# Mutating a minibinder against bacterial phosphoribosyl-AMP cyclohydrolase

The target, phosphoribosyl-AMP cyclohydrolase: MIELKFNEQGLIPAVVQDYKTGEVLMVAYMNKESFEKTLKGKKACFYSRSRKTLWLKGESSGNVQEVKEIYIDCDQDCILVKVKQVGDAACHTGYRSCFYRELKGGTLTVVGEKIFDPEKVYKK

The starting binder, 92 residues long: DLAELEALFDAFLRELRALRRRYRRRAGRKSPAAVARFRSVAARRRSDIEGERRRQRELYREAGGRVTEEARESLRSYLFDLFIDLAALAAQ

Folding the sequences together gives this model.
């Protein structure tokens, strides 16, 4: 009976969280189709606004975000997806989480765990 | 503008060619199955990106020759993520 409230562009934000540690890994958008594929496939599938099509993170490498639990917020306009992040890094910057910088006193400080250096992936 | 959009795809495709070249030099250290899988996935992703380039050209025309900075940055992030994902496969 619960209906999700997609915005006027047919999108709903999805917060992605590590199912064991509770660490927030990233935020992205889903449309109705990507949400249905997430449920069916048990792998987080997002909607890319720039491509206007579906995006399954980690599809090539197998470093997908395996769905463990899904929660809907009180207003039904936001999704929380608890996942197992295969391959350790959820962020293309090489960090475990896309939220690897703390804003403190007007300054950003890197506080997150870096798993790999993306620049070394290109040129080594 | 359209030139900037095309440059983004050109840069990505150059990096993909370089990745495939580096992989080929290491392929002797990989199992035949791993080599076959990487070659298949890389070829499919190249095809996907060429299709995406065509789709973006259509969207550009439909938007009256305008591409927002937000849309361009979103596309850049997506292409970068896809490359990093393919590089992770290459490392296996």
């Amino acid at each position: 009976m619960i209906e999700l409230k997609f915005n006027e562009q047919g999108l709903i934000p999805a917060v992605v969280q590590d199912y064991k540690t509770g660490e927030v890994l990233m935020v992205a958008y889903m449309n109705k189709e990507s949400f249905e594929k997430t449920l069916k496939g048990k792998k987080a599938c997002f909607y890319s606004r720039s491509r206007k099509t579906l995006w399954l993170k980690g599809e090539s490498s197998g470093n997908v975000q395996e769905v463990k639990e899904i929660y809907i917020d009180c207003d039904q306009d936001c999704i929380l997806v608890k996942v197992k992040q295969v391959g350790d890094a959820a962020c293309h910057t090489g960090y475990r989480s896309c939220f690897y910088r703390e804003l403190k006193g007007g300054t950003l400080t890197v506080v997150g765990e870096k798993i790999f250096d993306p620049e070394k992936v290109y040129k080594k | 503008d359209l030139a900037e959009l095309e440059a983004l795809f050109d840069a990505f495709l150059r990096e993909l060619r370089a990745l495939r070249r580096r992989y080929r030099r290491r392929a002797g250290r990989k199992s035949p199955a791993a080599v076959a899988r990487f070659r298949s996935v890389a070829a499919r992703r190249r095809s996907d990106i060429e299709g995406e380039r065509r789709r973006q050209r259509e969207l550009y025309r439909e938007a009256g020759g305008r591409v927002t900075e937000e849309a361009r940055e979103s596309l850049r992030s997506y292409l970068f993520d896809l490359f990093i994902d393919l590089a992770a496969l290459a490392a296996q």

The site comprised a target stretch rich in serines and basic residues, running from Y47 to N63, together with H92 and a more hydrophobic patch formed by F116, P118, V121 and Y122. The binder met it mainly with its second and third helices. All structures and binding effects described here were computed, and none was measured.

Each variant was compared with the parent sequence, meaning the best design up to that point. Mutations always refer to the binder.

## R55→A + D85→I

Binder R55 hydrogen-bonded to the backbone of target R51. Binder D85 lay against target G58 and S60, hydrogen-bonding to the backbone of E59, S60 and S61 and to the S61 side chain. With both replaced, computed binding went down, and no reliable pose emerged. Neither new side chain can form hydrogen bonds, so either loss could have been responsible.

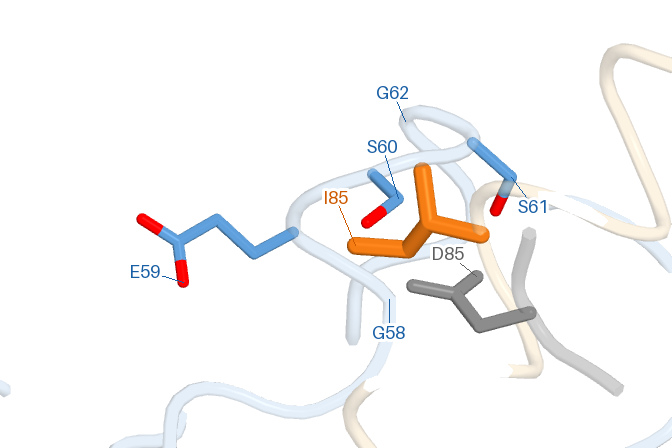
D85→I beside target G58 through G62, with the old side chain in gray, the new one in orange and target residues in blue. Here and below, any dashes link polar atoms that lie close in one sampled model; the text follows the consensus of the predictions, so the two can differ.

## D85→R

This variant changed only the aspartate facing target G58 through S61. Predicted affinity fell sharply, and the binder could not be placed with confidence. Backbone NH groups at the start of a helix, such as target E59 to S61, tend to welcome a carboxylate. Arginine, a long, positive hydrogen-bond donor, was probably unable to fill that role.

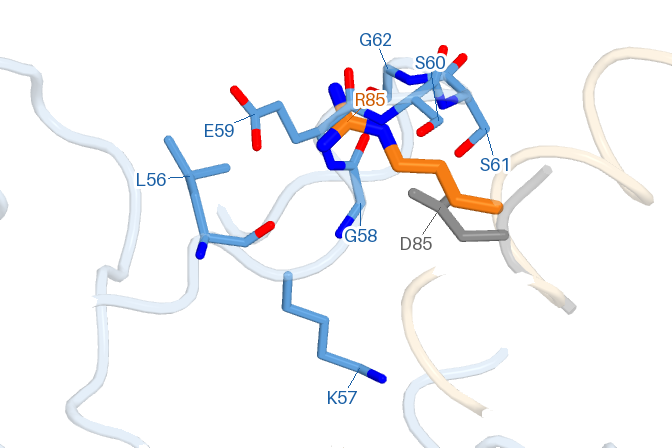
D85→R beside target L56 through G62.

## S74→E

Binder S74, in the third helix, only grazed target S50. Glutamate here made the modelled interaction much stronger, and the variant became the parent sequence.

E74 hydrogen-bonded to target S48 and the R49 backbone, formed a salt bridge with R49 and rested on W55. The longer, acidic side chain apparently reached partners that serine could not. The binder also shifted, adding packing on target R49 while giving up salt bridges to target E59 and K57.

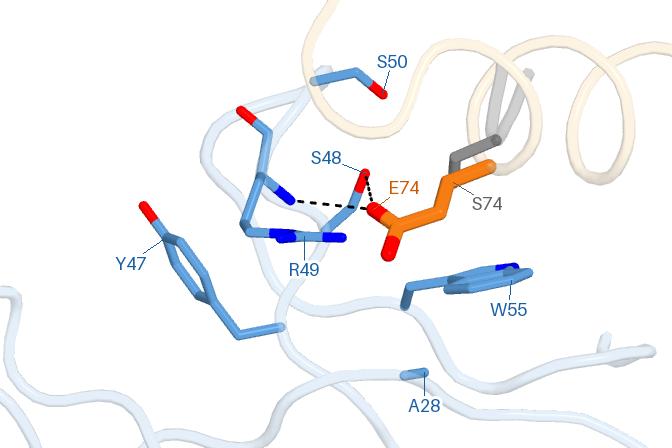
S74→E among target A28, Y47, S48, R49, S50 and W55.

## K30→E + F80→E

Binder K30 sat in a loop without lasting target contact, whereas F80 lay against target H92, F116, P118, V121 and Y122. The double mutation was computed to be strongly unfavorable.

In a shifted pose, E80 touched only target H92, to which it hydrogen-bonded, and E30 made no steady contact. Putting an acid beside the hydrophobic patch may have been costly, although an indirect effect of reversing the charge at position 30 could not be excluded.

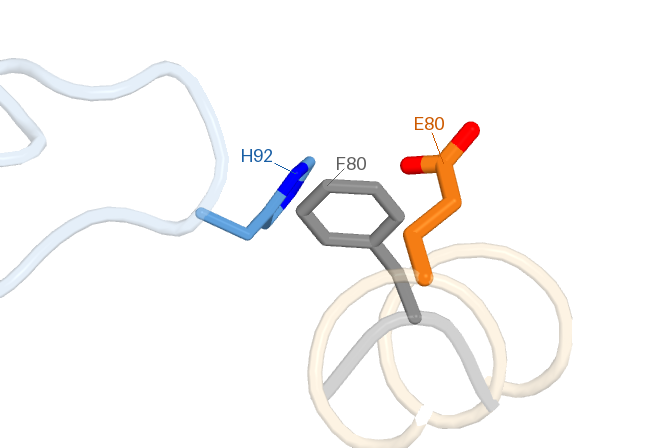
F80→E next to target H92.

## R22→L + L75→A

In the binder's first helix, R22 hydrogen-bonded to the backbone of target Y122 and leaned on K123. In the third, L75 packed against target R51. Predicted affinity decreased steeply, leaving no dependable pose. Leucine cannot supply arginine's hydrogen bond and alanine offers little packing surface, but the two effects could not be separated.

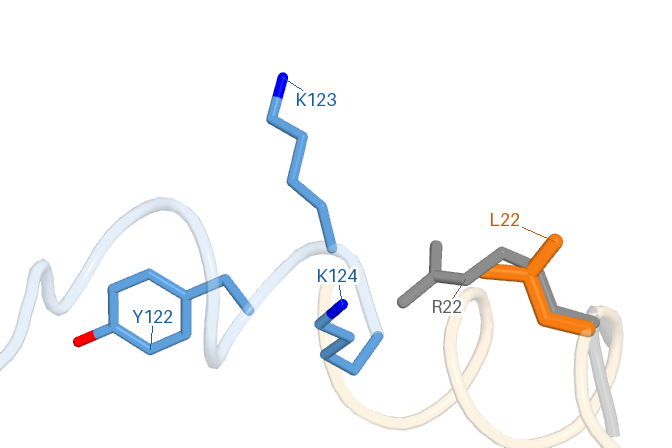
R22→L near target Y122, K123 and K124.

## L19→Q

Binder L19, also in the first helix, merely brushed target K124. Computed binding went down with glutamine in its place. Q19 made only glancing contact with target V121, Y122 and K124, while binder F83 and I84 lost their packing on V121. The leucine may have supported these hydrophobic neighbors in a way that a polar residue could not.

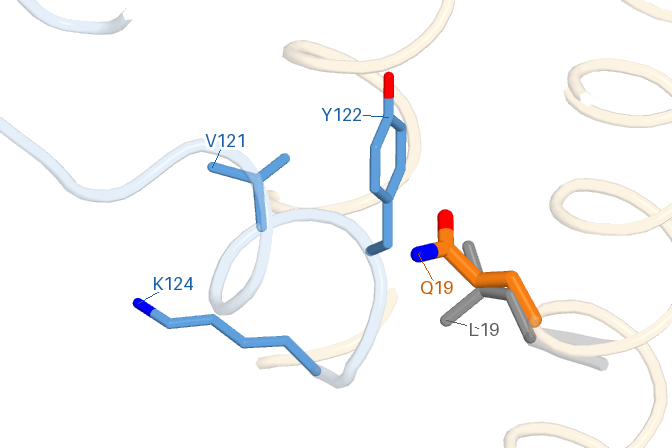
L19→Q near target V121, Y122 and K124.

## E52→D + Y78→V

Both binder residues packed against target R51, and E52 also formed a salt bridge with it. Predicted affinity rose with the two smaller side chains, and both were carried forward.

D52 kept the salt bridge, while V78 settled on target S48 and W55. The pose shifted, and binder R22 lost its contacts with target Y122 and K123. A compact valine may have let the third helix sit better against the tryptophan, though the gain could be assigned only to the pair.

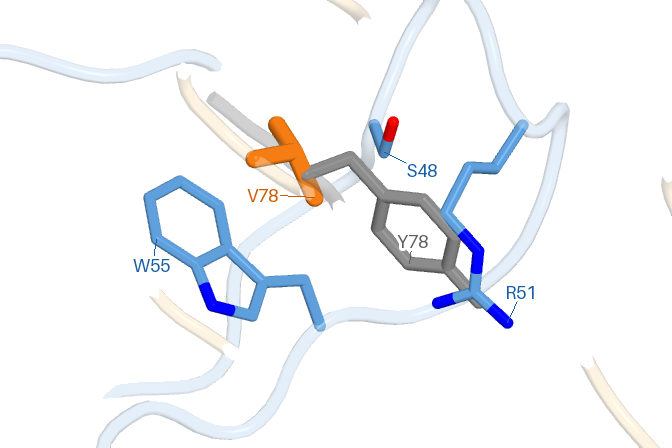
Y78→V with target S48, R51 and W55.

## D85→T

In the new parent sequence, binder D85 still hydrogen-bonded along target E59 to S61. Threonine made the modelled interaction much weaker. The binder moved, and T85 retained only packing and a backbone hydrogen bond at target S60. Being small and polar was evidently insufficient, probably because a neutral hydroxyl cannot engage as many donors as a carboxylate.

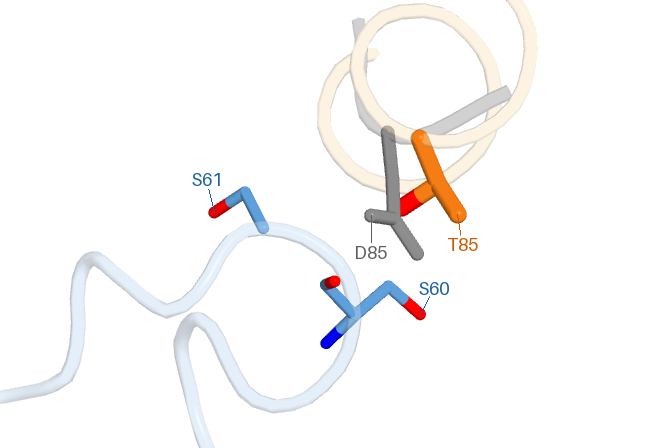
D85→T beside target S60 and S61.

## V41→S + L82→W

Binder V41 rested on target S60, and binder L82 on target R51. Together these mutations lowered predicted affinity substantially. S41 scarcely reached S60, and W82 packed on R51 without finding another partner. Lost valine packing or an awkwardly bulky tryptophan could explain the result, for which a new salt bridge from binder R44 to target E59 did not compensate.

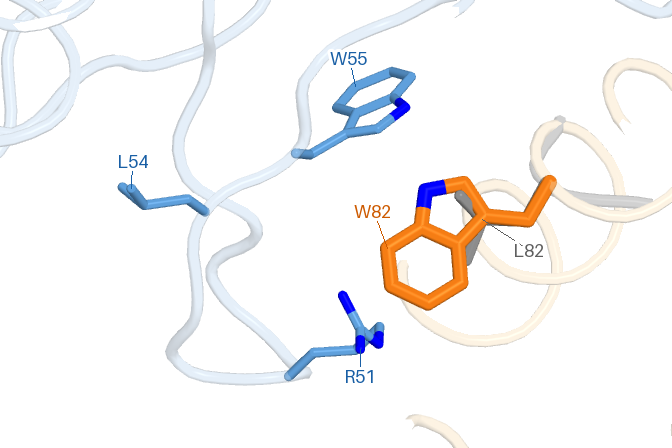
L82→W near target R51, L54 and W55.

## V78→Y + F80→R

Binder V78 touched target S48 and W55, while F80 lay against target H92, P118, Y122 and K124. Computed binding was essentially unchanged, and the parent sequence was kept.

The restored Y78 packed on target R51 and W55, and R80 on H92 alone. Position 80 could therefore give up its aromatic ring in this setting, although opposing effects of the two mutations might have cancelled.

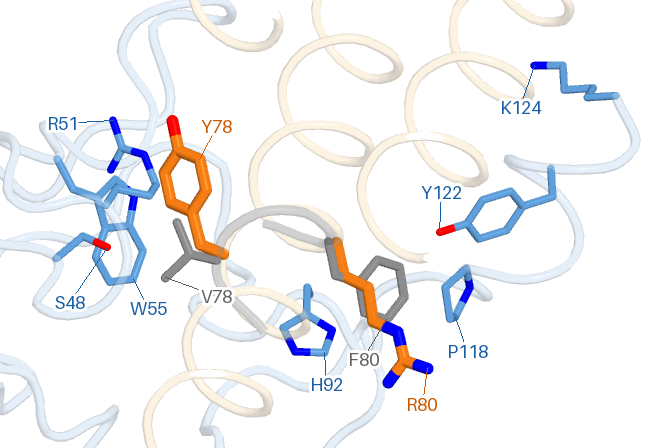
F80→R and V78→Y with target S48, R51, W55, H92, P118, Y122 and K124.

## D52→V + V78→I

Binder D52 held the salt bridge to target R51, and V78 sat on target S48 and W55. This combination was computed to be highly unfavorable and gave no convincing pose. Removing the acid that paired with R51 was a plausible cause, since position 78 had already accommodated the larger tyrosine. Isoleucine has a different shape, however, and might also have fitted poorly.

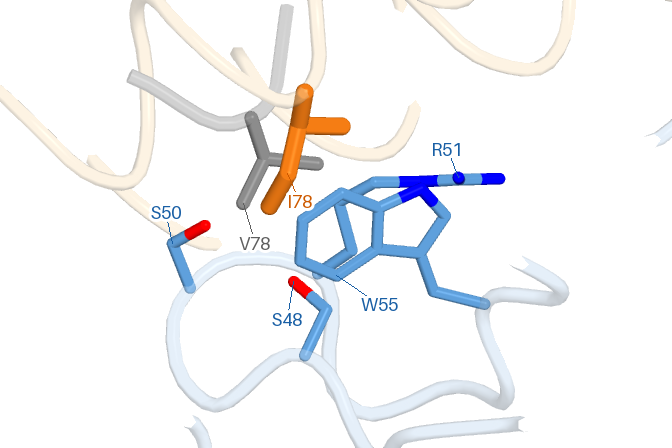
V78→I with target S48, S50, R51 and W55.

## A71→D

Binder A71 lay at the edge of the interface, just brushing target S50. Predicted affinity held steady with aspartate, so the mutation was not adopted. D71 made the same marginal contact and found no salt bridge, consistent with the neutral result.

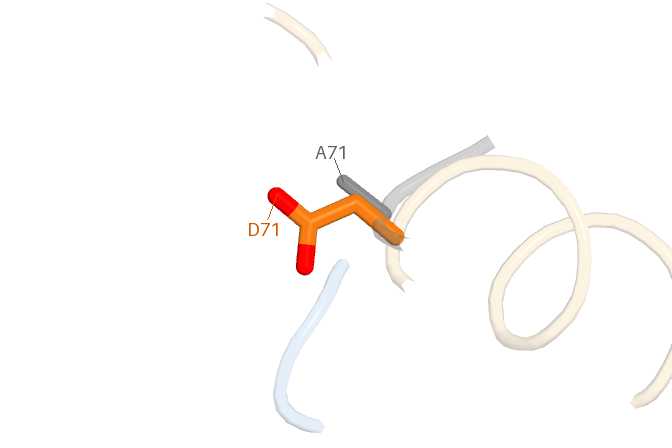
A71→D, with no target residue close enough to be drawn.

## D85→K

Lysine replaced the binder aspartate that hydrogen-bonded to target E59, S60 and S61. Computed binding went down a long way, and no trustworthy pose was found. Like arginine, lysine probably brought the wrong charge and too much length to a site lined with hydrogen-bond donors.

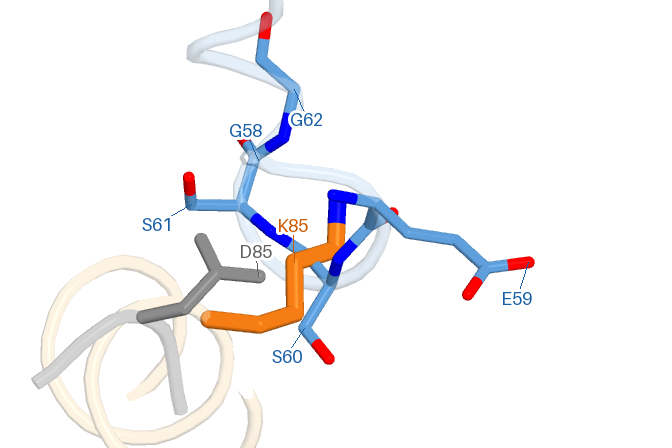
D85→K beside target G58 through G62.

## F80→Y

This mutation added a hydroxyl to the binder ring that touched target H92, P118, Y122 and K124. The modelled interaction stayed about as strong, and phenylalanine was retained. Y80 packed on H92 and Y122 only, suggesting that the other ring contacts contributed little.

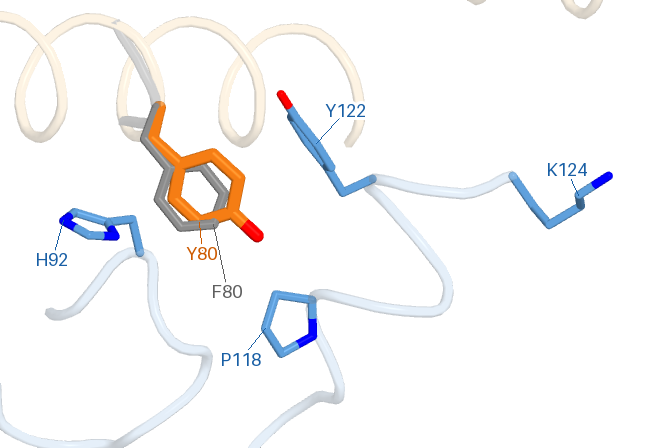
F80→Y among target H92, P118, Y122 and K124.

## E15→Q

Binder E15 rested on target Y122 from the first helix. Swapping its acid for an amide left predicted affinity about level, and the parent sequence stood. Q15 kept the Y122 contact and added packing and a backbone hydrogen bond at target K123. Contacts so near the target's chain end may be too mobile to add much.

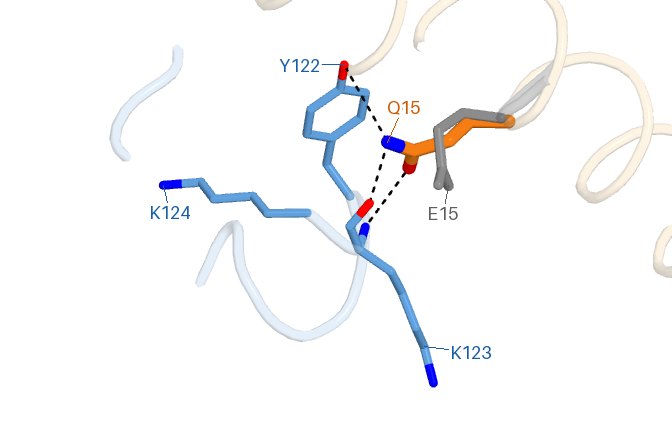
Q15 replacing E15 near target Y122, K123 and K124.

## Q56→W + L89→N

Binder Q56 hydrogen-bonded to the backbone of target S50, and binder L89 packed on target S60. Predicted affinity dropped markedly, and the pose became uncertain. Tryptophan may have crowded the S50 loop, or asparagine may have removed useful nonpolar cover near binder D85. Neither mutation was tested alone.

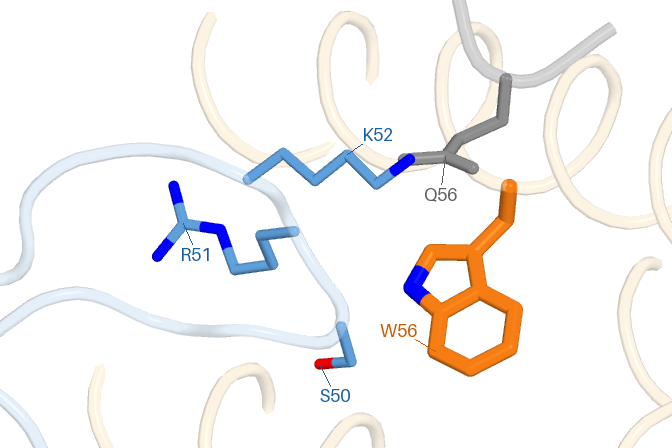
Q56→W near target S50, R51 and K52.

## A71→D + F80→R

Binder A71 grazed target S50, and F80 contacted target H92, P118, Y122 and K124. Predicted affinity increased, and this variant became the parent sequence.

D71 still hardly touched S50, and R80 packed only on H92. Elsewhere, binder R22 gained a hydrogen bond to the target V121 backbone, and binder L89 gained packing on target S61. These contacts did not clearly explain the improvement. A71→D alone had been neutral, as had F80→R alongside V78→Y, so the benefit seemed to depend on the combination or on keeping V78.

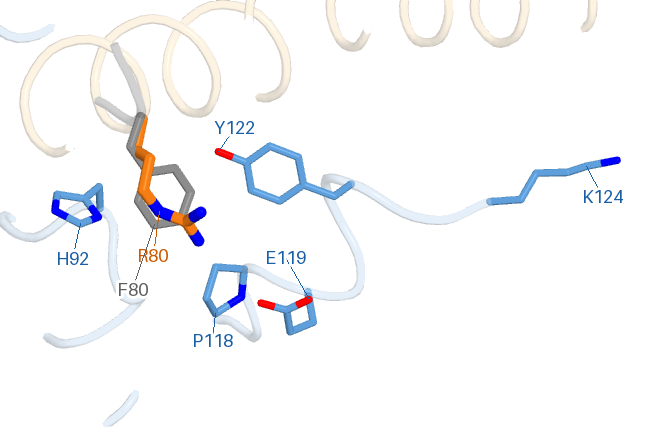
F80→R near target H92, P118, E119, Y122 and K124.

## E70→Q + D85→Q

Binder E70 formed a salt bridge with target R49, and D85 maintained its hydrogen bonds to target E59 through S61. Replacing both acids with glutamine made the modelled interaction far weaker, so the variant was dropped.

The pose shifted, leaving Q70 skimming target V27 and Q85 against target S60 without hydrogen bonds. The earlier single mutations suggested that losing D85 could have been enough, though the broken salt bridge may have added to the cost.

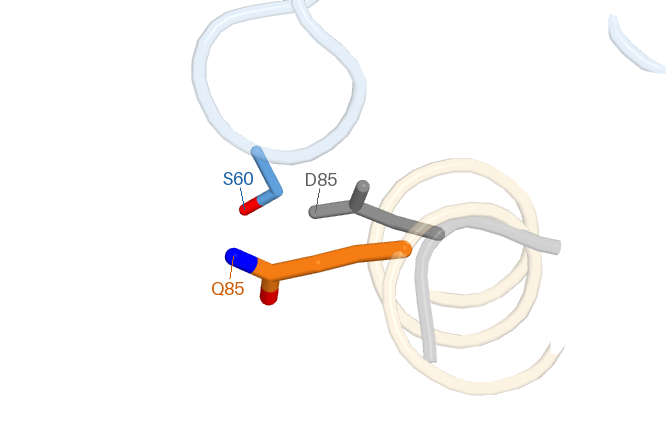
D85→Q beside target S60.

## The resulting design

The best design overall carried E52→D + A71→D + S74→E + Y78→V + F80→R. Its predicted affinity was far higher than that of the starting binder, and its interface was modelled with confidence.

Its sequence: DLAELEALFDAFLRELRALRRRYRRRAGRKSPAAVARFRSVAARRRSDIEGDRRRQRELYREAGGRVTEEDREELRSVLRDLFIDLAALAAQ

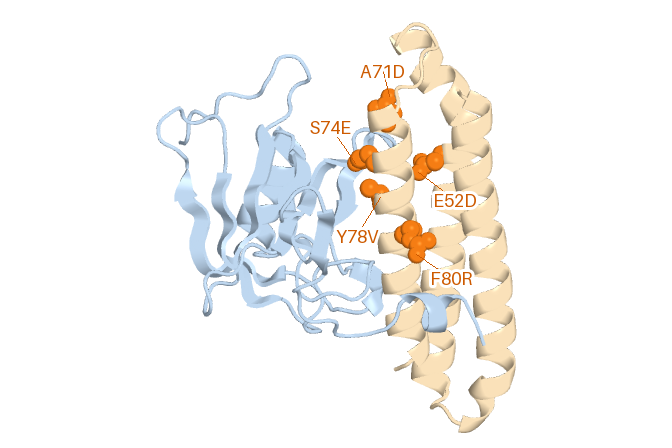
The whole final complex, with the target in pale blue, the binder in pale orange and side chains that differ from the start as orange spheres.

## What this target wants from a binder

The predictions favored two acidic anchors on the binder's third helix. Aspartate at 85 engaged target E59 to S61, and every variant that replaced it lost computed affinity. Glutamate at 74 reached target S48 to S50 and was the only single mutation to raise predicted affinity. Binder acids at 52, 70 and 81 paired with target R51, R49 and K57, respectively, although their individual contributions were not isolated.

Around these anchors, the favored models used nonpolar binder side chains: V78 on target W55, L75 and L82 on R51, F83 and I84 on the patch around V121, and V41 and L89 on S60. Leucine was preferred to glutamine at binder position 19 despite little direct contact. Positions 15 and 71 tolerated the polar substitutions tried, and position 80 accommodated phenylalanine, tyrosine or arginine against target H92.

Above all, the predictions argued against basic or neutral replacements for binder D85. With less certainty, because these mutations came in pairs, they also disfavored an acid at 80, loss of the acid at 52, tryptophan at 56 or 82, and smaller or more polar residues at 41, 75 and 89.